Designing a minibinder for a fungal N-terminal domain

Our target is a fungal N-terminal domain-containing protein from Leotiomycetes, and the sequence may cover just one domain of it.

Target sequence: MDPGTALAIVGLGLDAVKDLHSYYVVWKDRDRDVEEVGQQLIWLMNLFQTMQITLKQDDLNPAQVQMICGSIKKCEEIITKLKVKLAKVKREGDPRTLLKKLDDQRRRALYPFKKGTIGGLLDLIDSCKEEMKMVIPLLNL

We begin with a 74-residue minibinder, two helices joined by a loop.

Starting design: MSESGESIAELERRIAELRRKIRKEMRIVVDLLDNGPPGENEKALNKAQAELNKLGDELEAVVAARRRAQRRAQ

Predicted structure:
């Protein structure tokens, strides 16, 4: 995988994470697990932005480039799964409308953030962070 | 060489300084990712990331200017 392809993958991941954050942040004051999702998405956004800056530098040797691209390739499947989750939540409509409906009905069971869904998202984010941790020593920090 | 251009040597000095600042700011971002309570870290993290993004943009522009100066020197 070349650096240009790696940049494209990271860019798609960053866009998906930004959109997921925008959806979930509406709910942050209503649920602690959702607040944690928001925090983890912010941290993942910063990892992807750091990777973009790193890959744009022209002072990396070929071995470093190969290892960074390998880690990003492993993240590509995770990024695809994040995009699938984003598409699913977008189909569920405006989160502010849903939040108002749940408040009016006091129906905890209708929260769109079922525990399994939140756990699955946190697992995906953690998997992506673990792959990116292998890159951090390569940034020559 | 060009009417408003910096010399290749001047551009290379600017690149080296920008890379030093980028490494410093990357270390700050990485440390914040590993530490601190939610909320307090978010503000500091966003500030450090914004500075890192600014430095990355500046480096990209200076590297492009160096490439143009190198082409003119040939």

The site is mostly helical. On the target, Trp43, Leu47, Thr50 and Ile53 run along one helix, with Ile136 and Leu139 nearby and an acidic loop, Asp58 and Asp59, at one end. Every structure and binding change here is a computer's prediction, not an experimental observation. A script chooses the edits, always in the binder, and each variant is built on and compared with the best design so far, the incumbent.

1. We start with N41V, in the second helix, where Asn41 has no lasting contact with the target. The edit is expected to reduce affinity, and the model cannot place the variant reliably. The contacts don't explain this, though valine's branched side chain may sit poorly near the start of a helix.

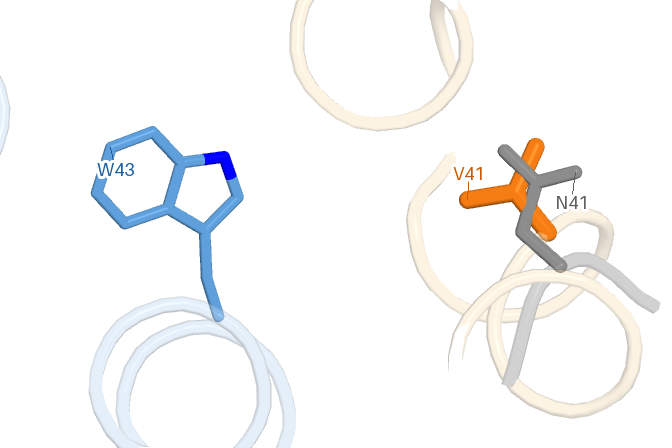
N41V beside the target's Trp43, with the old side chain gray, the new one orange and target residues blue. Dashes in these pictures mark polar contacts in a single prediction; the text counts only contacts that most of the models share.

2. D34E lengthens an acidic side chain late in the first helix, where Asp34 makes no steady contact. This comes out ahead in the prediction and becomes the incumbent. Glu34 now rests against the target's Ile136. The extra methylene probably supplies both reach and a little nonpolar surface, and glutamate also suits a helix better than aspartate.

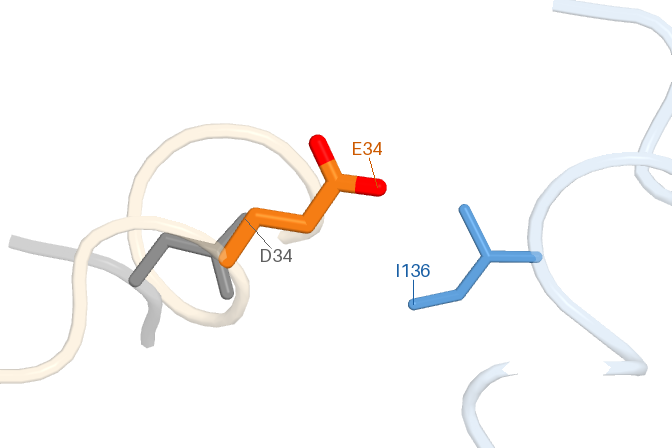
D34E with the target's Ile136.

3. E60D makes the opposite swap in the second helix, where Glu60 only grazes the target's Lys56. The variant is expected to be a weaker binder, so we keep glutamate. Notice that Asp60 does form a salt bridge with that lysine. An exposed ion pair may be worth too little to pay for a poorer helix former.

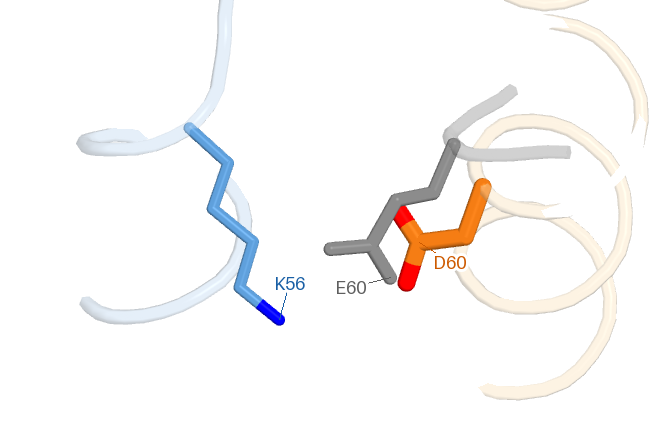
E60D with the target's Lys56.

4. Next is V30I+Q49Y. Val30, in the first helix, leans on the target's Ile136. Gln49, in the second, lies against the target's Asn46 and Gln49 and hydrogen-bonds to its Thr50. The pair is far less likely to bind, by the model, which finds no convincing arrangement, and we drop it. Both edits add bulk, and tyrosine may also sacrifice the hydrogen bond, but we cannot tell which is responsible.

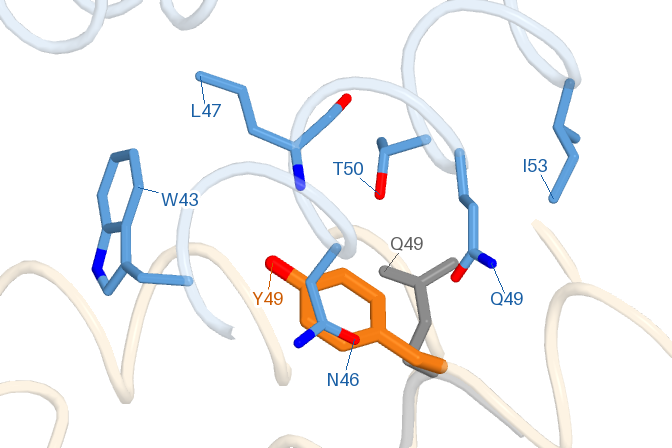
Q49Y, with the variant laid onto the earlier design's pose, among the target's Trp43, Asn46, Leu47, Gln49, Thr50 and Ile53.

5. L52R replaces a second-helix leucine that sits against the target's Thr50 and Ile53. This is predicted to be very harmful, so Leu52 stays. The variant has no dependable placement. Most likely, a long, charged side chain is a poor substitute for leucine on this largely nonpolar patch.

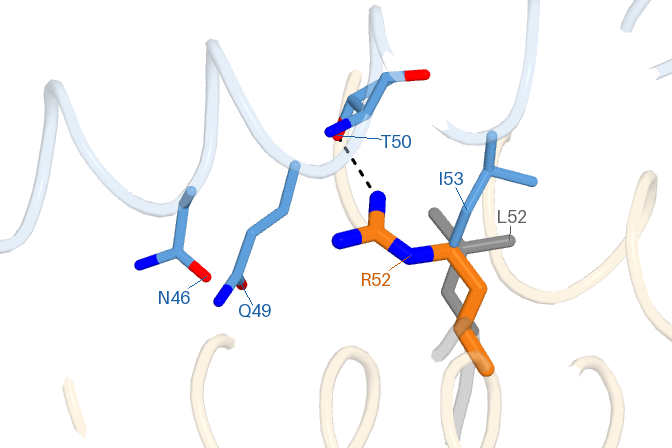
L52R among the target's Asn46, Gln49, Thr50 and Ile53.

6. One position along, N53G removes a side chain that just brushes the target's Gln49 and Ile53. The variant comes out behind in the prediction and is set aside, again without a trustworthy complex. With so little contact to lose, I suspect the backbone: glycine's flexibility could loosen the helix right beside Leu52.

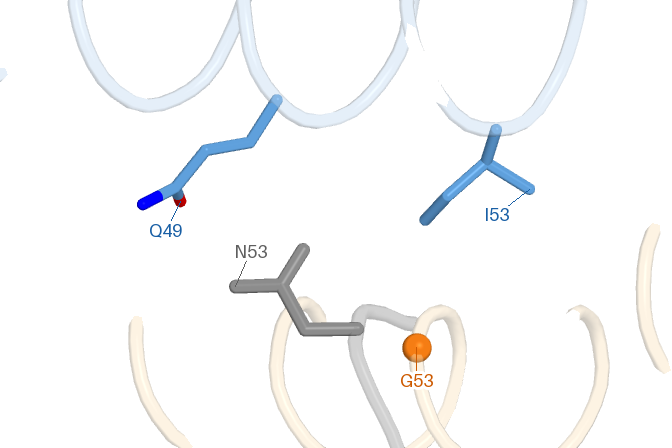
N53G with the target's Gln49 and Ile53.

7. Now take R19S+E42N. Arg19, in the first helix, forms salt bridges with the target's Asp58 and Asp59, while Glu42, in the second, touches the target's Ile42. Together the edits are expected to reduce affinity, and neither is kept. The model leaves the binding arrangement uncertain. Losing the positive charge opposite the acidic loop is a plausible cause, but the shorter side chain at 42 could matter too.

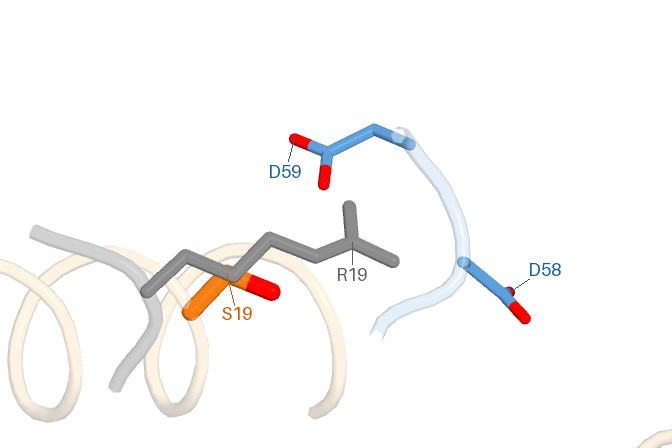
R19S with the target's Asp58 and Asp59.

8. E12S changes a first-helix residue that has no regular contact with the target. The edit is predicted to be helpful, and this is our new incumbent. Ser12 makes no steady contact either, and the binder's Arg66 even loses its salt bridge to the target's Asp58. The contacts offer no explanation for the gain.

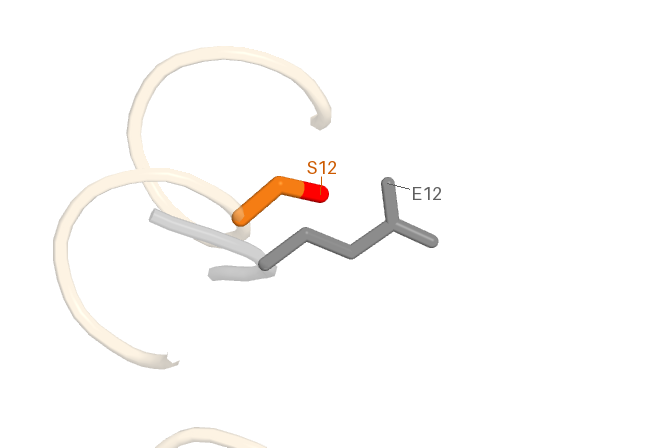
E12S, with no target residue close enough to be drawn.

9. We move to M26K+P38G. Met26, in the first helix, nestles against the target's Thr50 and Leu139, and Pro38, in the loop, touches its Gln39. The variant is expected to be a stronger binder, and both edits go forward. Lys26 keeps methionine's contacts and adds hydrogen bonds to the target's Thr54, Gln57 and Leu139 backbone. Gly38 hardly reaches Gln39, but the binder's Pro37 now meets the target's Gln40 and Trp43, and its Leu33 meets the target's Asn46. Lysine's nonpolar stem and polar tip seem well matched here, while glycine may let the loop settle. This comparison cannot divide the credit.

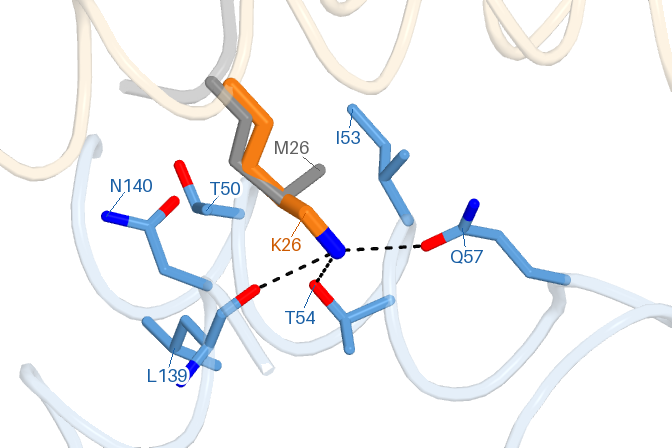
M26K among the target's Thr50, Ile53, Thr54, Gln57, Leu139 and Asn140.

10. L33V shortens a residue near the end of the first helix. Leu33 fits against the target's Trp43, Asn46 and Leu47, and its backbone hydrogen-bonds to Trp43. The edit is expected to reduce affinity sharply, so leucine remains. No reliable complex emerges. Valine is still hydrophobic, but it probably cannot reach far enough to fill this space.

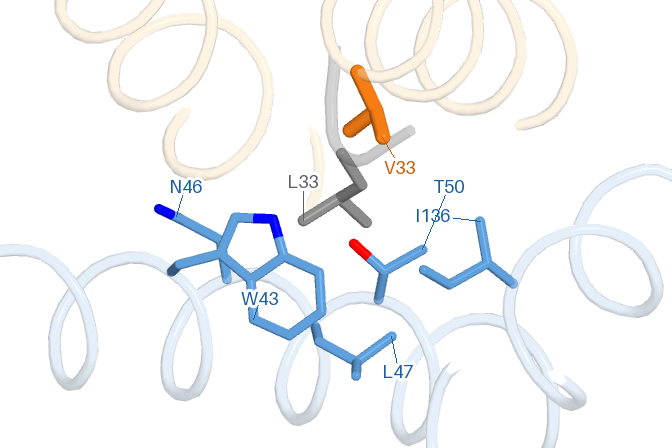
L33V, with the variant laid onto the earlier design's pose, among the target's Trp43, Asn46, Leu47, Thr50 and Ile136.

11. L33V+V63A combines that edit with one in the second helix, where Val63 has only glancing contact with the target's Asp58. The variant comes out far behind in the prediction and is discarded. Its placement is just as unsettled. Since L33V alone is enough for a large predicted loss, we learn little about alanine at 63.

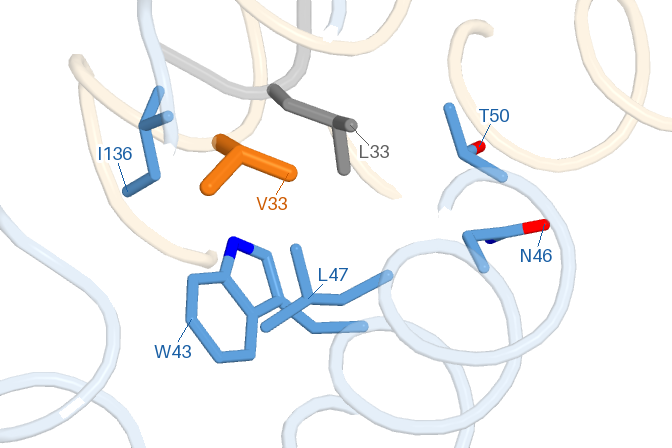
L33V among the target's Trp43, Asn46, Leu47, Thr50 and Ile136.

12. P37V takes us back to the loop, where Pro37 lies on the target's Gln40 and Trp43. The edit is predicted to be harmless, with no clear gain, and the incumbent stands. Val37 keeps Trp43 and trades Gln40 for the target's Gln39 and Ile42. Meanwhile, the target's Asn46 loses its contact with the binder's Leu33 and a hydrogen bond to the binder's Asn46. The gains and losses seem to cancel.

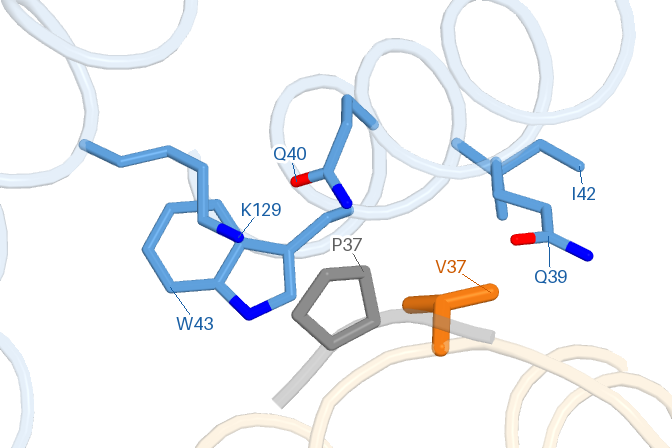
P37V among the target's Gln39, Gln40, Ile42, Trp43 and Lys129.

13. R23E+V30F alters the first helix twice. Arg23 forms a salt bridge with the target's Asp59, and Val30 touches its Ile136 and Asn140. We leave this variant behind, as it is expected to be a much weaker binder. Glu23 loses the bridge and merely skims the target. Phe30 spreads onto the target's Leu47, Thr50 and Leu139, yet the binder's Leu33 loses Leu47, Glu34 loses Ile136 and Pro37 loses Gln40. The ring may be wedging the surfaces apart, the reversed charge may be repelled by the acidic loop, or both.

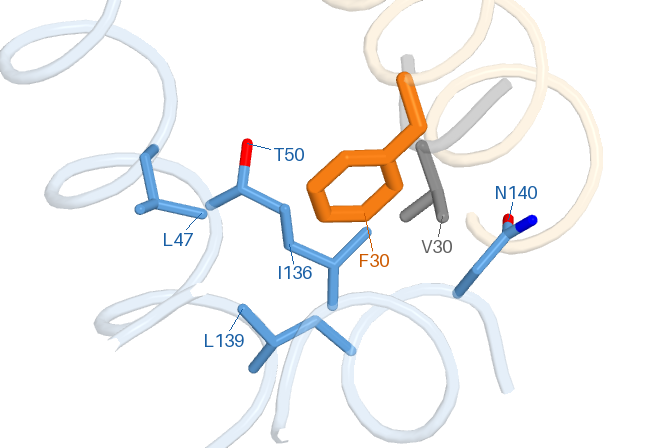
V30F among the target's Leu47, Thr50, Ile136, Leu139 and Asn140.

14. G39A+G56A adds methyl groups at the start and in the middle of the second helix, where neither glycine holds a steady contact. The pair is expected to enhance affinity and gives us a new incumbent. Ala56 rests on the target's Ile53, while Ala39 lightly touches its Gln39. The binder's Leu45 also reaches the target's Trp43, and the backbone of Arg27 hydrogen-bonds to the target's Asn140. Alanine probably steadies the helix and fills a small gap, though neither edit is tested alone.

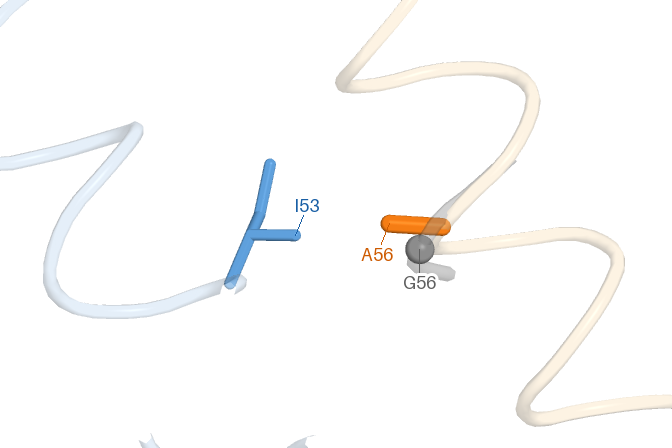
G56A with the target's Ile53.

15. K26L revisits the lysine that lies along the target's Thr50 and Leu139 and bonds to its Thr54, Gln57 and Leu139 backbone. By the model, the variant is much less likely to bind, so Lys26 is retained. Leu26 scarcely touches Thr50, Thr54 or Leu139, and the binder's Leu45 loses the target's Trp43. Unbranched methionine and lysine both make close contact here, which suggests that length and flexibility matter. Leucine also lacks lysine's hydrogen-bonding tip.

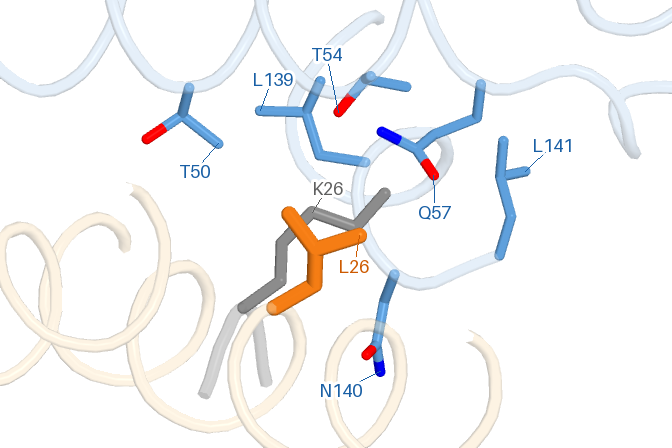
K26L among the target's Thr50, Thr54, Gln57, Leu139, Asn140 and Leu141.

16. V30Y+G36F introduces aromatic rings. Val30 sits against the target's Ile136, Leu139 and Asn140, and Gly36, in the loop, is just within reach of its Trp43. The combination is predicted to be harmful and is not adopted. Tyr30 keeps Ile136 and Asn140 but loses Leu139. Phe36 covers the target's Gln39, Ile42 and Trp43, and the binder's Gln49 and Leu52 gain contacts. However, Pro37 comes away from the target's Gln40 and Trp43, and Leu33 from its Asn46. The rings seem to displace existing contacts, and either could be the cause.

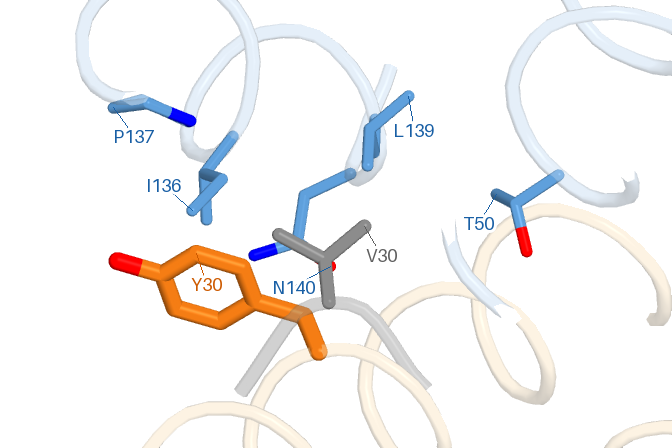
V30Y among the target's Thr50, Ile136, Pro137, Leu139 and Asn140.

The best design overall is variant 14, carrying E12S+M26K+D34E+P38G+G39A+G56A. It comes out far ahead of the starting design in the prediction, and the model is confident about its interface.

Final design: MSESGESIAELSRRIAELRRKIRKEKRIVVDLLENGPGAENEKALNKAQAELNKLADELEAVVAARRRAQRRAQ

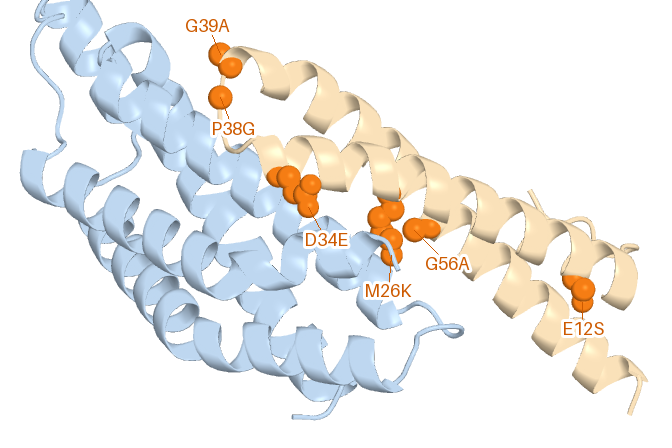
The final complex, with the target pale blue, the binder pale orange and side chains that differ from the start as orange spheres.

So what does this target want? The predictions favor leucine at binder position 33, against the target's Trp43 and Leu47, and at 52, against its Ile53. At 26 they favor lysine, long enough to lie along the target's Thr50 and Leu139 and bond to polar groups beyond. At 34 they prefer glutamate to aspartate, reaching the target's Ile136. Around these, the favored design has a compact Val30, Gln49 bonding to the target's Thr50, arginine facing the acidic loop, and alanines replacing glycines in the second helix, though those choices are tested only in pairs. Position 37 accepts proline or valine beside the target's Trp43.

The predictions argue against shortening Leu33, putting arginine at 52 or leucine at 26, and adding glycine in the middle of the second helix. Be wary of enlarging Val30 or removing Arg19 or Arg23, since every such variant falls behind, although always with a second edit. And check what a new contact costs: here, added rings and an added salt bridge do not guarantee better predicted binding.